# Fitting an antibody to a cold-shock protein

A tyrosine on a short helix of the target, a cold-shock protein, lay where both chains of an antibody Fv could reach it. The site also offered aromatic rings on strands and charged side chains on loops.

Target sequence: MSERITGTVKWFNSEKGYGFIAREGGADVFVHYSAIDGAGFRNLAEGEQVEFTVEQSPKGPQAANVTKVGGPVTDDTFDFS

Starting antibody: VH: QVQLQESGPGLVKPSETLSLTCTVSGFPVSDYLSHWVRQAPGKGLEWLGVILGPLFDAYNTPFTSRLTISVDTSKNQFSLKLSSVTAADTAVYYCARVSFFAIAHWGQGTLVTVSS VL: EIVLTQSPDFQSVTPKEKVTITCRASQSIGSALHWYQQKPDQSPKLLIKHASTLASGIPSRFSGSGSGTDFTLTINSLEAEDAATYYCQQSYDLPQTFGQGTKLEIK

Structure prediction before any mutation:
């Protein structure tokens, strides 16, 4: 059972569908786009504050149930072109 | 130009391990999520799993005990091993790459038949 | 696991007619729904991404719509080359899943 923690988005690449979240006292945490909660475009912006749980896997820590702490900090329009 | 090409034996005996390799070009295999999808003859598409180098993998639930996906960065390849195969594993196997969450690039597919 | 149910399973169609194929998700998936065309003995080909965005190189007679649970692929004026099987696919959650397919044939 993992507690929810706060971290800062280090980077996220929407074309590739993954990124990393920085946290206090540990290694950066991998985030796959499917771990981002919400009905809108599932992206994160560099520097954004997020709340999430850390799940351990054979390939290291992974973020789960990622939510944005202060609401969206980027445009909610997603352009695939 | 992005290309993916499957290779491996087309015939595998029951109870043995099905082993396939996808050779990719036009991008480093380490940079993109790499997928395996299969299609039994006359049937629909079935997602098997995904890998991102040392960072991430996920497998479709029925396959978690039998399926391993791996990456060889030096050869720009990723691979599939499916153990304990039966006739139900006969299918065309596709390797694939996602762009913007959609499977934009597909290999040509390779038929693997499981038969005595 | 998110189940995608397509309708119809099969449709025999006349050239130049409008064709509509639906895909219903077992839970809301936002716009994370993609459409593929597969011709016999070929790999699937991405047609529509994110419910409504036309993929590169796809003719404008194809369009997609919907969000949440109900999605539609439309071919506005069917051409003979459009005879194929069409699949929807969700990327909202893992495992990723496909609809069962809709086969279109020319009358």
């Amino acid at each position: 059972m993992s507690e929810r923690i706060t971290g800062t988005v280090k980077w996220f690449n929407s074309e590739k569908g993954y990124g990393f979240i920085a946290r206090e006292g540990g290694a950066d945490v991998f985030v796959h786009y499917s771990a981002i909660d919400g009905a809108g475009f599932r992206n994160l912006a560099e520097g954004e504050q997020v709340e999430f749980t850390v799940e351990q896997s054979p390939k290291g820590p992974q973020a789960a149930n990622v939510t944005k702490v202060g609401g969206p900090v980027t445009d909610d329009t997603f352009d695939f072109s | 130009q992005v290309q993916l090409q499957e290779s491996g034996p087309g015939l595998v005996k029951p109870s043995e391990t099905l082993s396939l390799t996808c050779t990719v070009s036009g991008f480093p295999v380490s940079d993109y999520l790499s997928h395996w999808v299969r299609q039994a003859p006359g049937k629909g598409l079935e997602w098997l799993g995904v890998i991102l180098g040392p960072l991430f993998d996920a497998y479709n639930t029925p396959f978690t005990s039998r399926l391993t996906i791996s990456v060889d960065t030096s050869k720009n390849q990723f691979s599939l091993k499916l153990s304990s195969v039966t006739a139900a594993d006969t299918a065309v196997y596709y390797c694939a790459r996602v762009s913007f969450f959609a499977i934009a690039h597909w290999g040509q597919g390779t038929l693997v038949t499981v038969s005595s | 696991e998110i189940v995608l149910t397509q309708s119809p399973d099969f449709q025999s169609v006349t050239p130049k007619e409008k064709v509509t194929i639906t895909c219903r998700a077992s839970q809301s998936i936002g716009s994370a729904l993609h459409w593929y065309q597969q011709k016999p003995d070929q790999s699937p080909k991405l047609l529509i991404k994110h419910a409504s965005t036309l993929a590169s190189g796809i003719p404008s007679r194809f369009s997609g719509s919907g969000s949440g649970t109900d999605f539609t692929l439309t071919i506005n004026s069917l051409e003979a080359e459009d005879a194929a099987t069409y699949y929807c696919q969700q990327s909202y959650d893992l495992p990723q899943t496909f609809g069962q397919g809709t086969k279109l044939e020319i009358k």

All structures were computed, and each verdict reflects a prediction about the interface, with no affinity measured. Antibody residues are marked VH or VL and numbered sequentially along each chain, while unmarked residues belong to the target. Each variant was made from the running best, initially the starting antibody, and compared with it.

## 1. VH D31→Y

VH D31→Y, in CDR-H1, was expected to reduce affinity. The aspartate had formed a salt bridge with target K16. Tyrosine kept only the backbone hydrogen bond to Y18, and neighbouring VH Y32 lost its hold on E15. A bulky ring may have fitted poorly beside this charged loop, so the lost charge was not necessarily the cause.

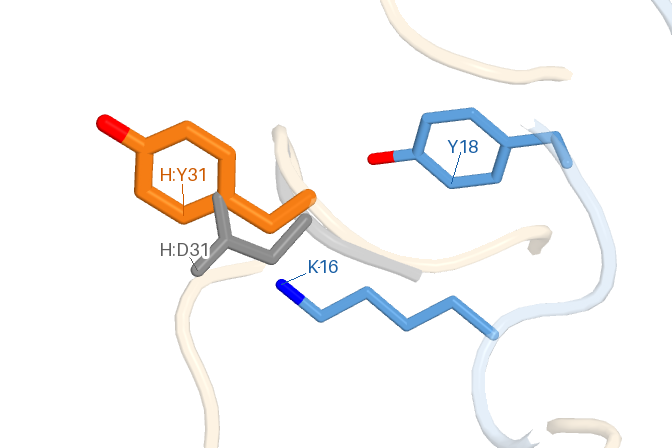
VH D31→Y with target K16 and Y18, showing the old side chain in gray, the new one in orange and target residues in blue. In every panel, a dashed line is a polar contact in that particular model; the text follows the consensus of the predictions, so the two can differ.

## 2. VL S31→I

The CDR-L1 mutation VL S31→I was expected to enhance affinity, and the variant became the running best. Serine had made no lasting contact, whereas isoleucine lay against target G40 and formed a backbone-to-backbone hydrogen bond with A39. VH F101 also gained contacts with F12 and Y33. Glycine leaves the backbone exposed, which may have let a nonpolar side chain settle close to this loop.

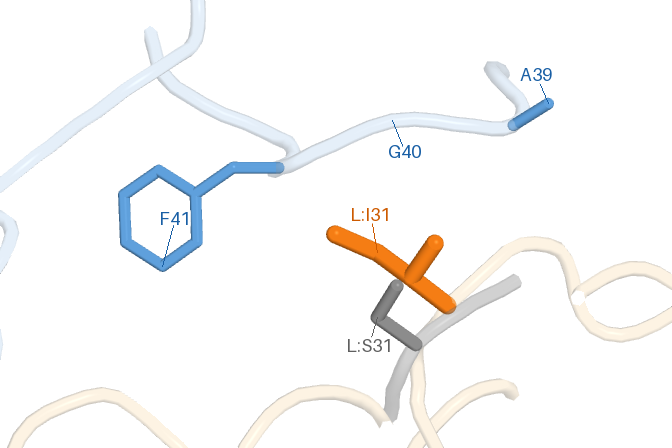
VL S31→I with target A39, G40 and F41.

## 3. VH F101→Q

Predicted affinity rose with VH F101→Q in CDR-H3, and the mutation was carried forward. Phenylalanine had touched target F12, S14, G17, Y33, F41 and R42. Glutamine packed only against Y33 and F41 but added a hydrogen bond to the R42 backbone, while VH F100 picked up contact with F78. An amide can satisfy a backbone polar group as a phenyl ring cannot, which perhaps outweighed the lost packing.

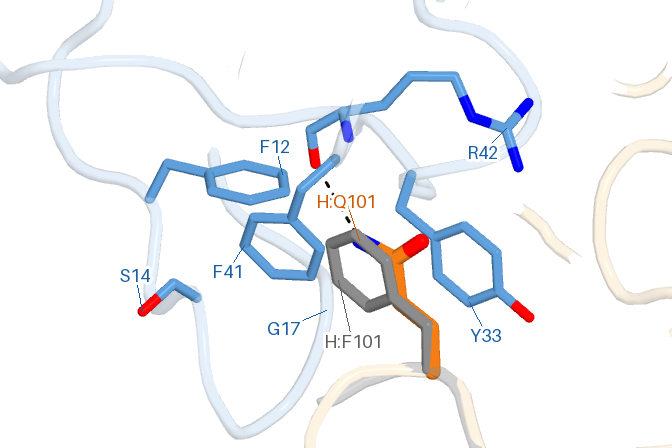
VH F101→Q with target F12, S14, G17, Y33, F41 and R42.

## 4. VL D93→T

VL D93→T left expected affinity about the same and was not kept. This CDR-L3 aspartate had no steady partner, and threonine only grazed target S34. Neither side chain appeared to contribute much to the interface.

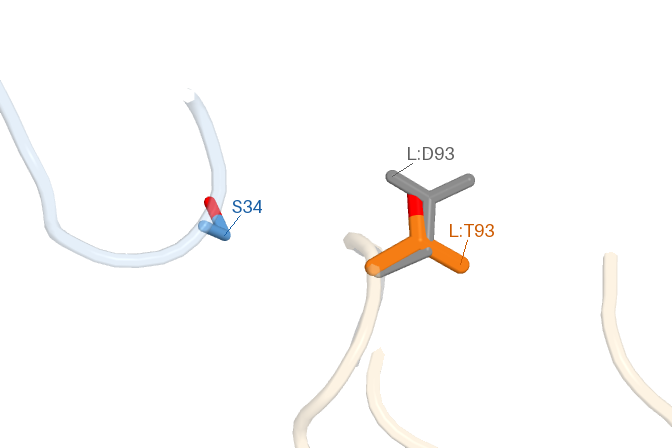
VL D93→T beside target S34.

## 5. VH P54→D

Little change in affinity was expected from VH P54→D in CDR-H2, so the running best stood. Proline and aspartate both merely brushed target K59, and the new negative charge formed no salt bridge. The backbone hydrogen bond from VH G53 to K59 disappeared at no apparent cost.

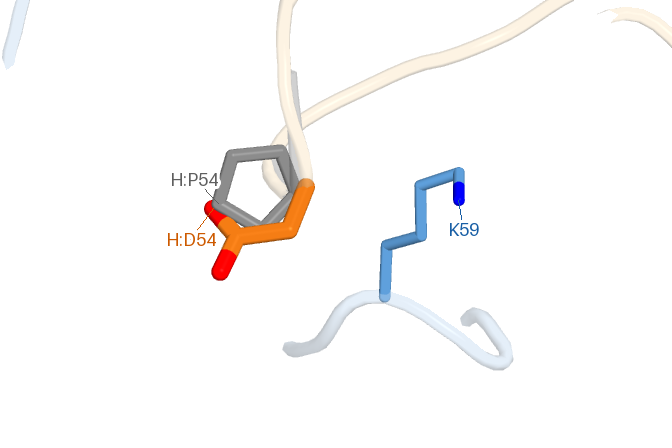
VH P54→D beside target K59.

## 6. VH L52→V / VH Q101→F / VL L94→S

Together, VH L52→V / VH Q101→F / VL L94→S were expected to reduce affinity sharply, and none was kept. In CDR-H2, VH V52 still met target Y18 and F30, as leucine had. VH F101 recovered its broad packing but gave up the hydrogen bond to the R42 backbone. In CDR-L3, VL S94 lost leucine's faint contact with H32 and S34.

New contacts elsewhere, with G17, Y18 and F80, did not compensate. Undoing the favorable glutamine probably contributed, but the size of the drop could not be assigned to any one mutation.

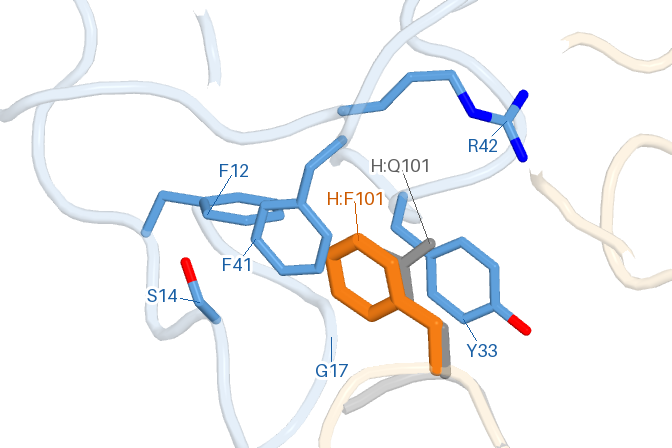
VH Q101→F with target F12, S14, G17, Y33, F41 and R42.

## 7. VH S99→A

With VH S99→A in CDR-H3, predicted affinity held level, and serine stayed. Removing the hydroxyl removed a hydrogen bond to target E15, leaving alanine scarcely in touch. The glutamate had other partners, including a salt bridge with VH R97, which may have made this bond dispensable.

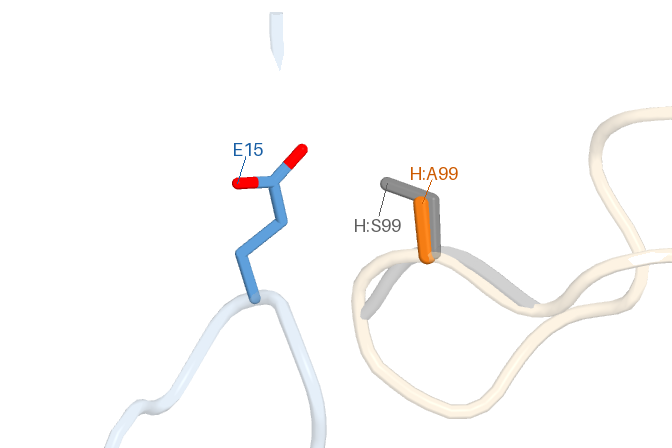
VH S99→A beside target E15.

## 8. VH F56→A

A large reduction in affinity was expected from VH F56→A, which was set aside. The CDR-H2 phenylalanine had rested on target F30, H32 and Q62, all on strands, and alanine reached only F30. VH G53 also lost its bond to K59, and VL S91 rearranged its contacts around Y33 and R42. A methyl group was probably too small to cover this largely aromatic surface.

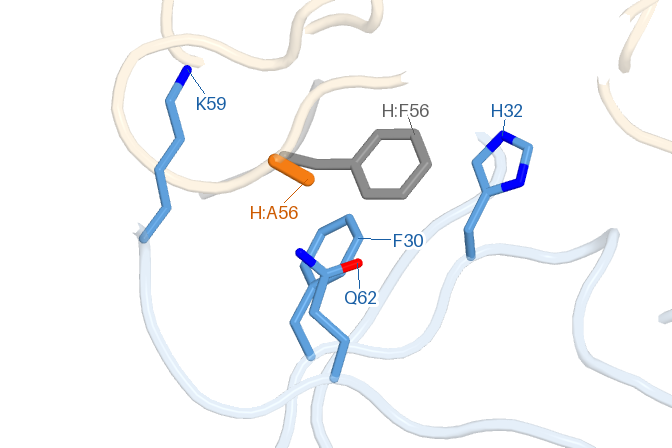
VH F56→A with target F30, H32, K59 and Q62.

## 9. VH Y32→F

VH Y32→F, in CDR-H1, was expected to leave affinity essentially unchanged and was not adopted. Phenylalanine lost tyrosine's hydrogen bond to target E15 but still lay against E15 and K16. The hydroxyl apparently added little while the ring remained in place.

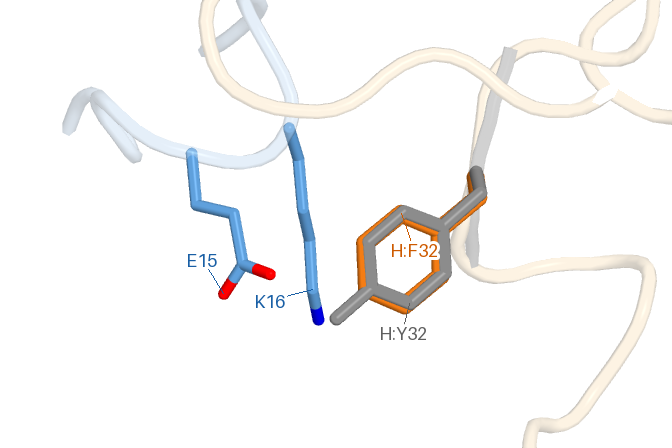
VH Y32→F with target E15 and K16.

## 10. VH F100→Y / VH Q101→V / VL A32→Q

The combination VH F100→Y / VH Q101→V / VL A32→Q was expected to reduce affinity greatly and was dropped. VH Y100 kept phenylalanine's contacts with target S14 and E15 but lost F78 and F80. VH V101 held on to Y33 while losing F41 and the bond to the R42 backbone. In CDR-L1, where alanine had only skimmed R42, VL Q32 packed against it and hydrogen-bonded to the G40 backbone.

The CDR-H3 losses plausibly outweighed the gains on VL, although none of these mutations was tested alone.

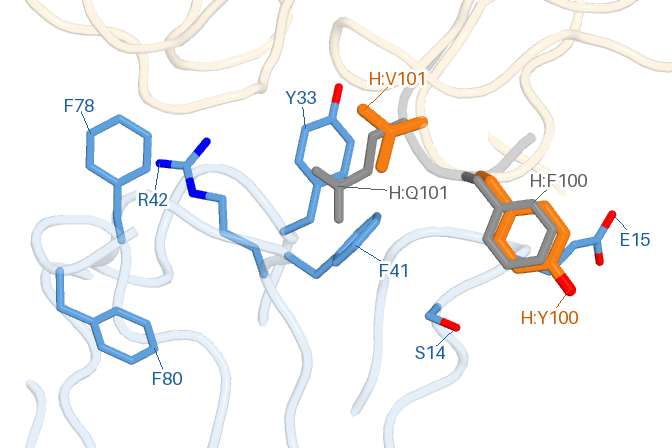
VH F100→Y / VH Q101→V with target S14, E15, Y33, F41, R42, F78 and F80.

## 11. VH S30→Q

Expected affinity hardly moved with VH S30→Q, and the running best was retained. Both side chains made only glancing contact with target Y18, so glutamine's extra length brought this CDR-H1 position no new partner. VH G53 again lost its bond to K59 without an evident penalty.

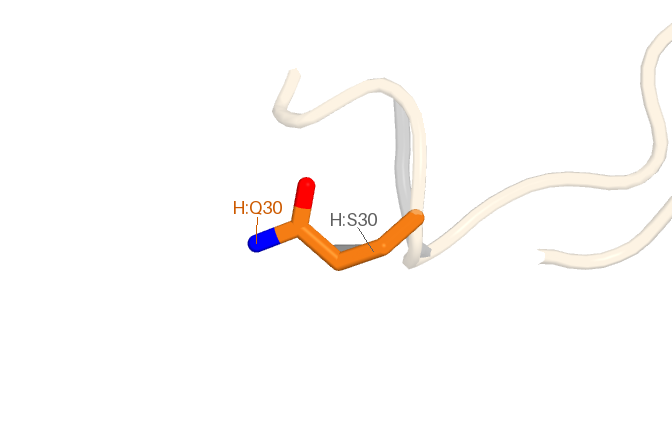
VH S30→Q, with no target residue close enough to be drawn.

## 12. VH S34→L / VH P54→D / VH I103→L

VH S34→L / VH P54→D / VH I103→L was expected to enhance affinity, and all three mutations entered the running best. VH positions 34, in CDR-H1, and 103, in CDR-H3, had no stable target contact before or after. VH D54 stayed at the fringe of target K59, like the proline before it, and the VH G53 bond to K59 was lost.

These contacts did not explain the gain. Since VH P54→D alone had been neutral, one or both leucines may have helped, perhaps by supporting the loops from within the antibody.

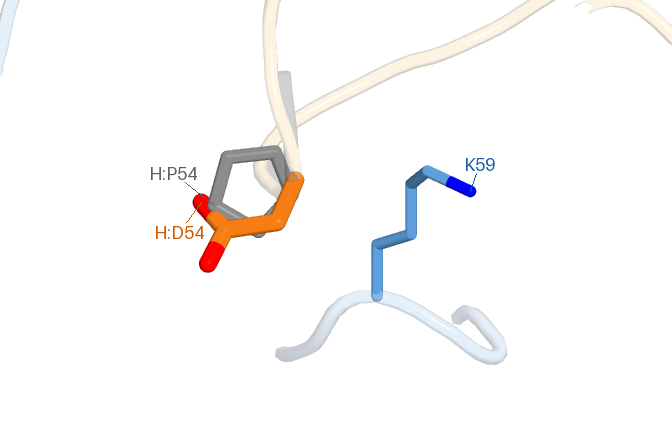
VH P54→D with target K59.

## 13. VH D31→L

No appreciable change in affinity was expected from VH D31→L, so aspartate remained. Leucine kept the backbone hydrogen bond to target Y18 but lost the K16 salt bridge, and VH Y32 let go of E15. Tyrosine had caused the same losses and fared worse, though in an earlier background. Leucine may have been easier to accommodate, or a new contact between VH L33 and G17 may have compensated.

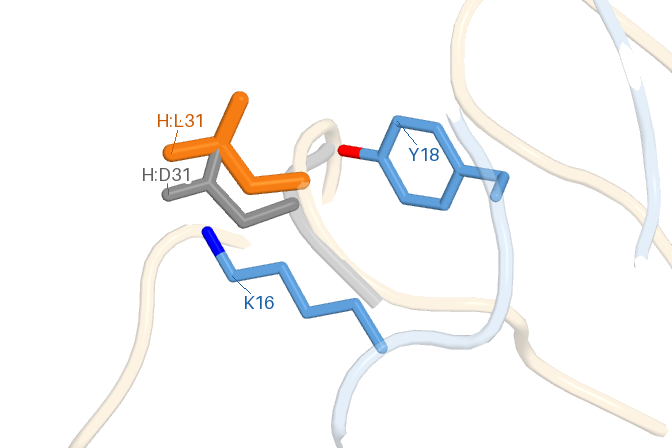
VH D31→L with target K16 and Y18.

## 14. VH F56→G

Predicted affinity fell steeply with VH F56→G, and the variant was discarded. Without a side chain, the position lost target F30, H32 and Q62 and only just reached K59. VH D57 also stopped packing against K59. Glycine may have loosened the loop, but the similar result with alanine pointed to the missing ring as the main cause.

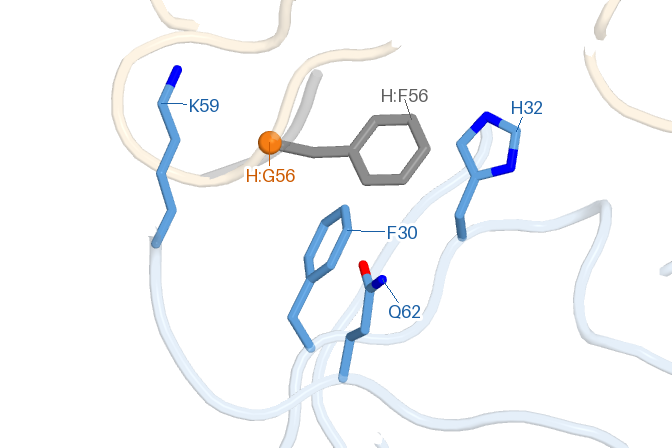
VH F56→G with target F30, H32, K59 and Q62.

## 15. VH D54→W

VH D54→W was expected neither to enhance nor to reduce affinity, and it was not kept. Despite its size, tryptophan made the same marginal contact with target K59 as aspartate. With proline also comparable, this position seemed largely indifferent to side-chain chemistry.

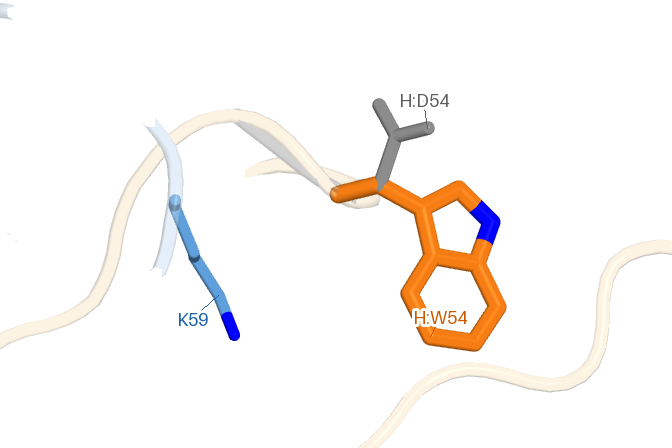
VH D54→W beside target K59.

## 16. VH D57→F

The CDR-H2 mutation VH D57→F roughly matched the running best in expected affinity and did not replace it. Aspartate had packed against target K59 and formed a salt bridge with it, whereas phenylalanine lay against P58 and K59. Nonpolar contact with the proline ring and lysine's hydrocarbon stem may have offset the lost charge pair.

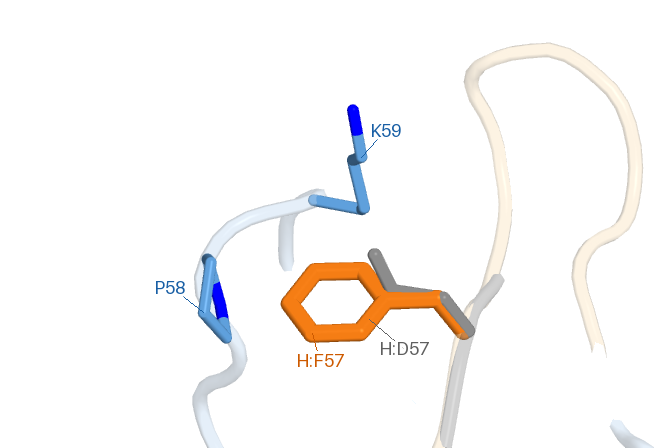
VH D57→F with target P58 and K59.

## The resulting antibody

The best design overall was variant 12, carrying VH S34→L / VH P54→D / VH F101→Q / VH I103→L / VL S31→I. Together these mutations were expected to enhance affinity greatly over the start, and the interface was predicted with confidence.

Final antibody: VH: QVQLQESGPGLVKPSETLSLTCTVSGFPVSDYLLHWVRQAPGKGLEWLGVILGDLFDAYNTPFTSRLTISVDTSKNQFSLKLSSVTAADTAVYYCARVSFQALAHWGQGTLVTVSS VL: EIVLTQSPDFQSVTPKEKVTITCRASQSIGIALHWYQQKPDQSPKLLIKHASTLASGIPSRFSGSGSGTDFTLTINSLEAEDAATYYCQQSYDLPQTFGQGTKLEIK

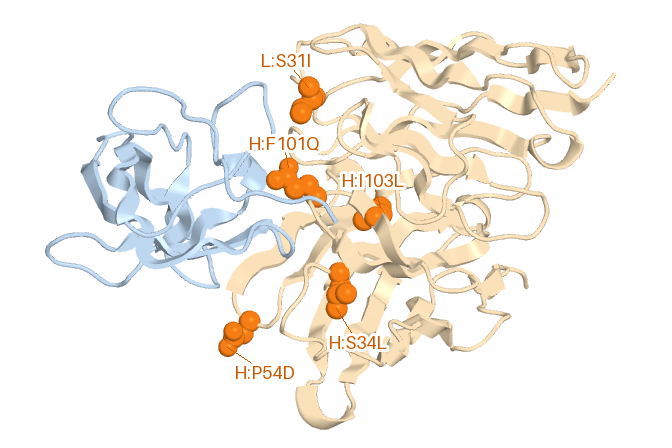
The whole final complex, with the target in pale blue, the antibody in pale orange and side chains that differ from the start as orange spheres.

## What this target wants from a binder

The predictions favored an aromatic ring at VH 56 covering target F30, H32 and Q62, alongside leucines at VH 52 and VH 55 on the strands' aromatic face. At VH 101 they preferred glutamine, which could pack against Y33 and F41 while bonding to the R42 backbone. At VL 31 they favored a nonpolar isoleucine against A39 and G40. Phenylalanine at VH 100 linked the E15 loop with F78 and F80, and leucines at VH 34 and VH 103 accompanied a gain, though these positions were changed only in combinations.

The predictions left room for change at VH 30, VH 54 and VL 93, and tolerated losing the hydroxyl at either VH 32 or VH 99, or trading the VH 57 salt bridge for packing. They argued against tyrosine at VH 31, against both combinations that replaced VH Q101 and, most clearly, against a small side chain at VH 56.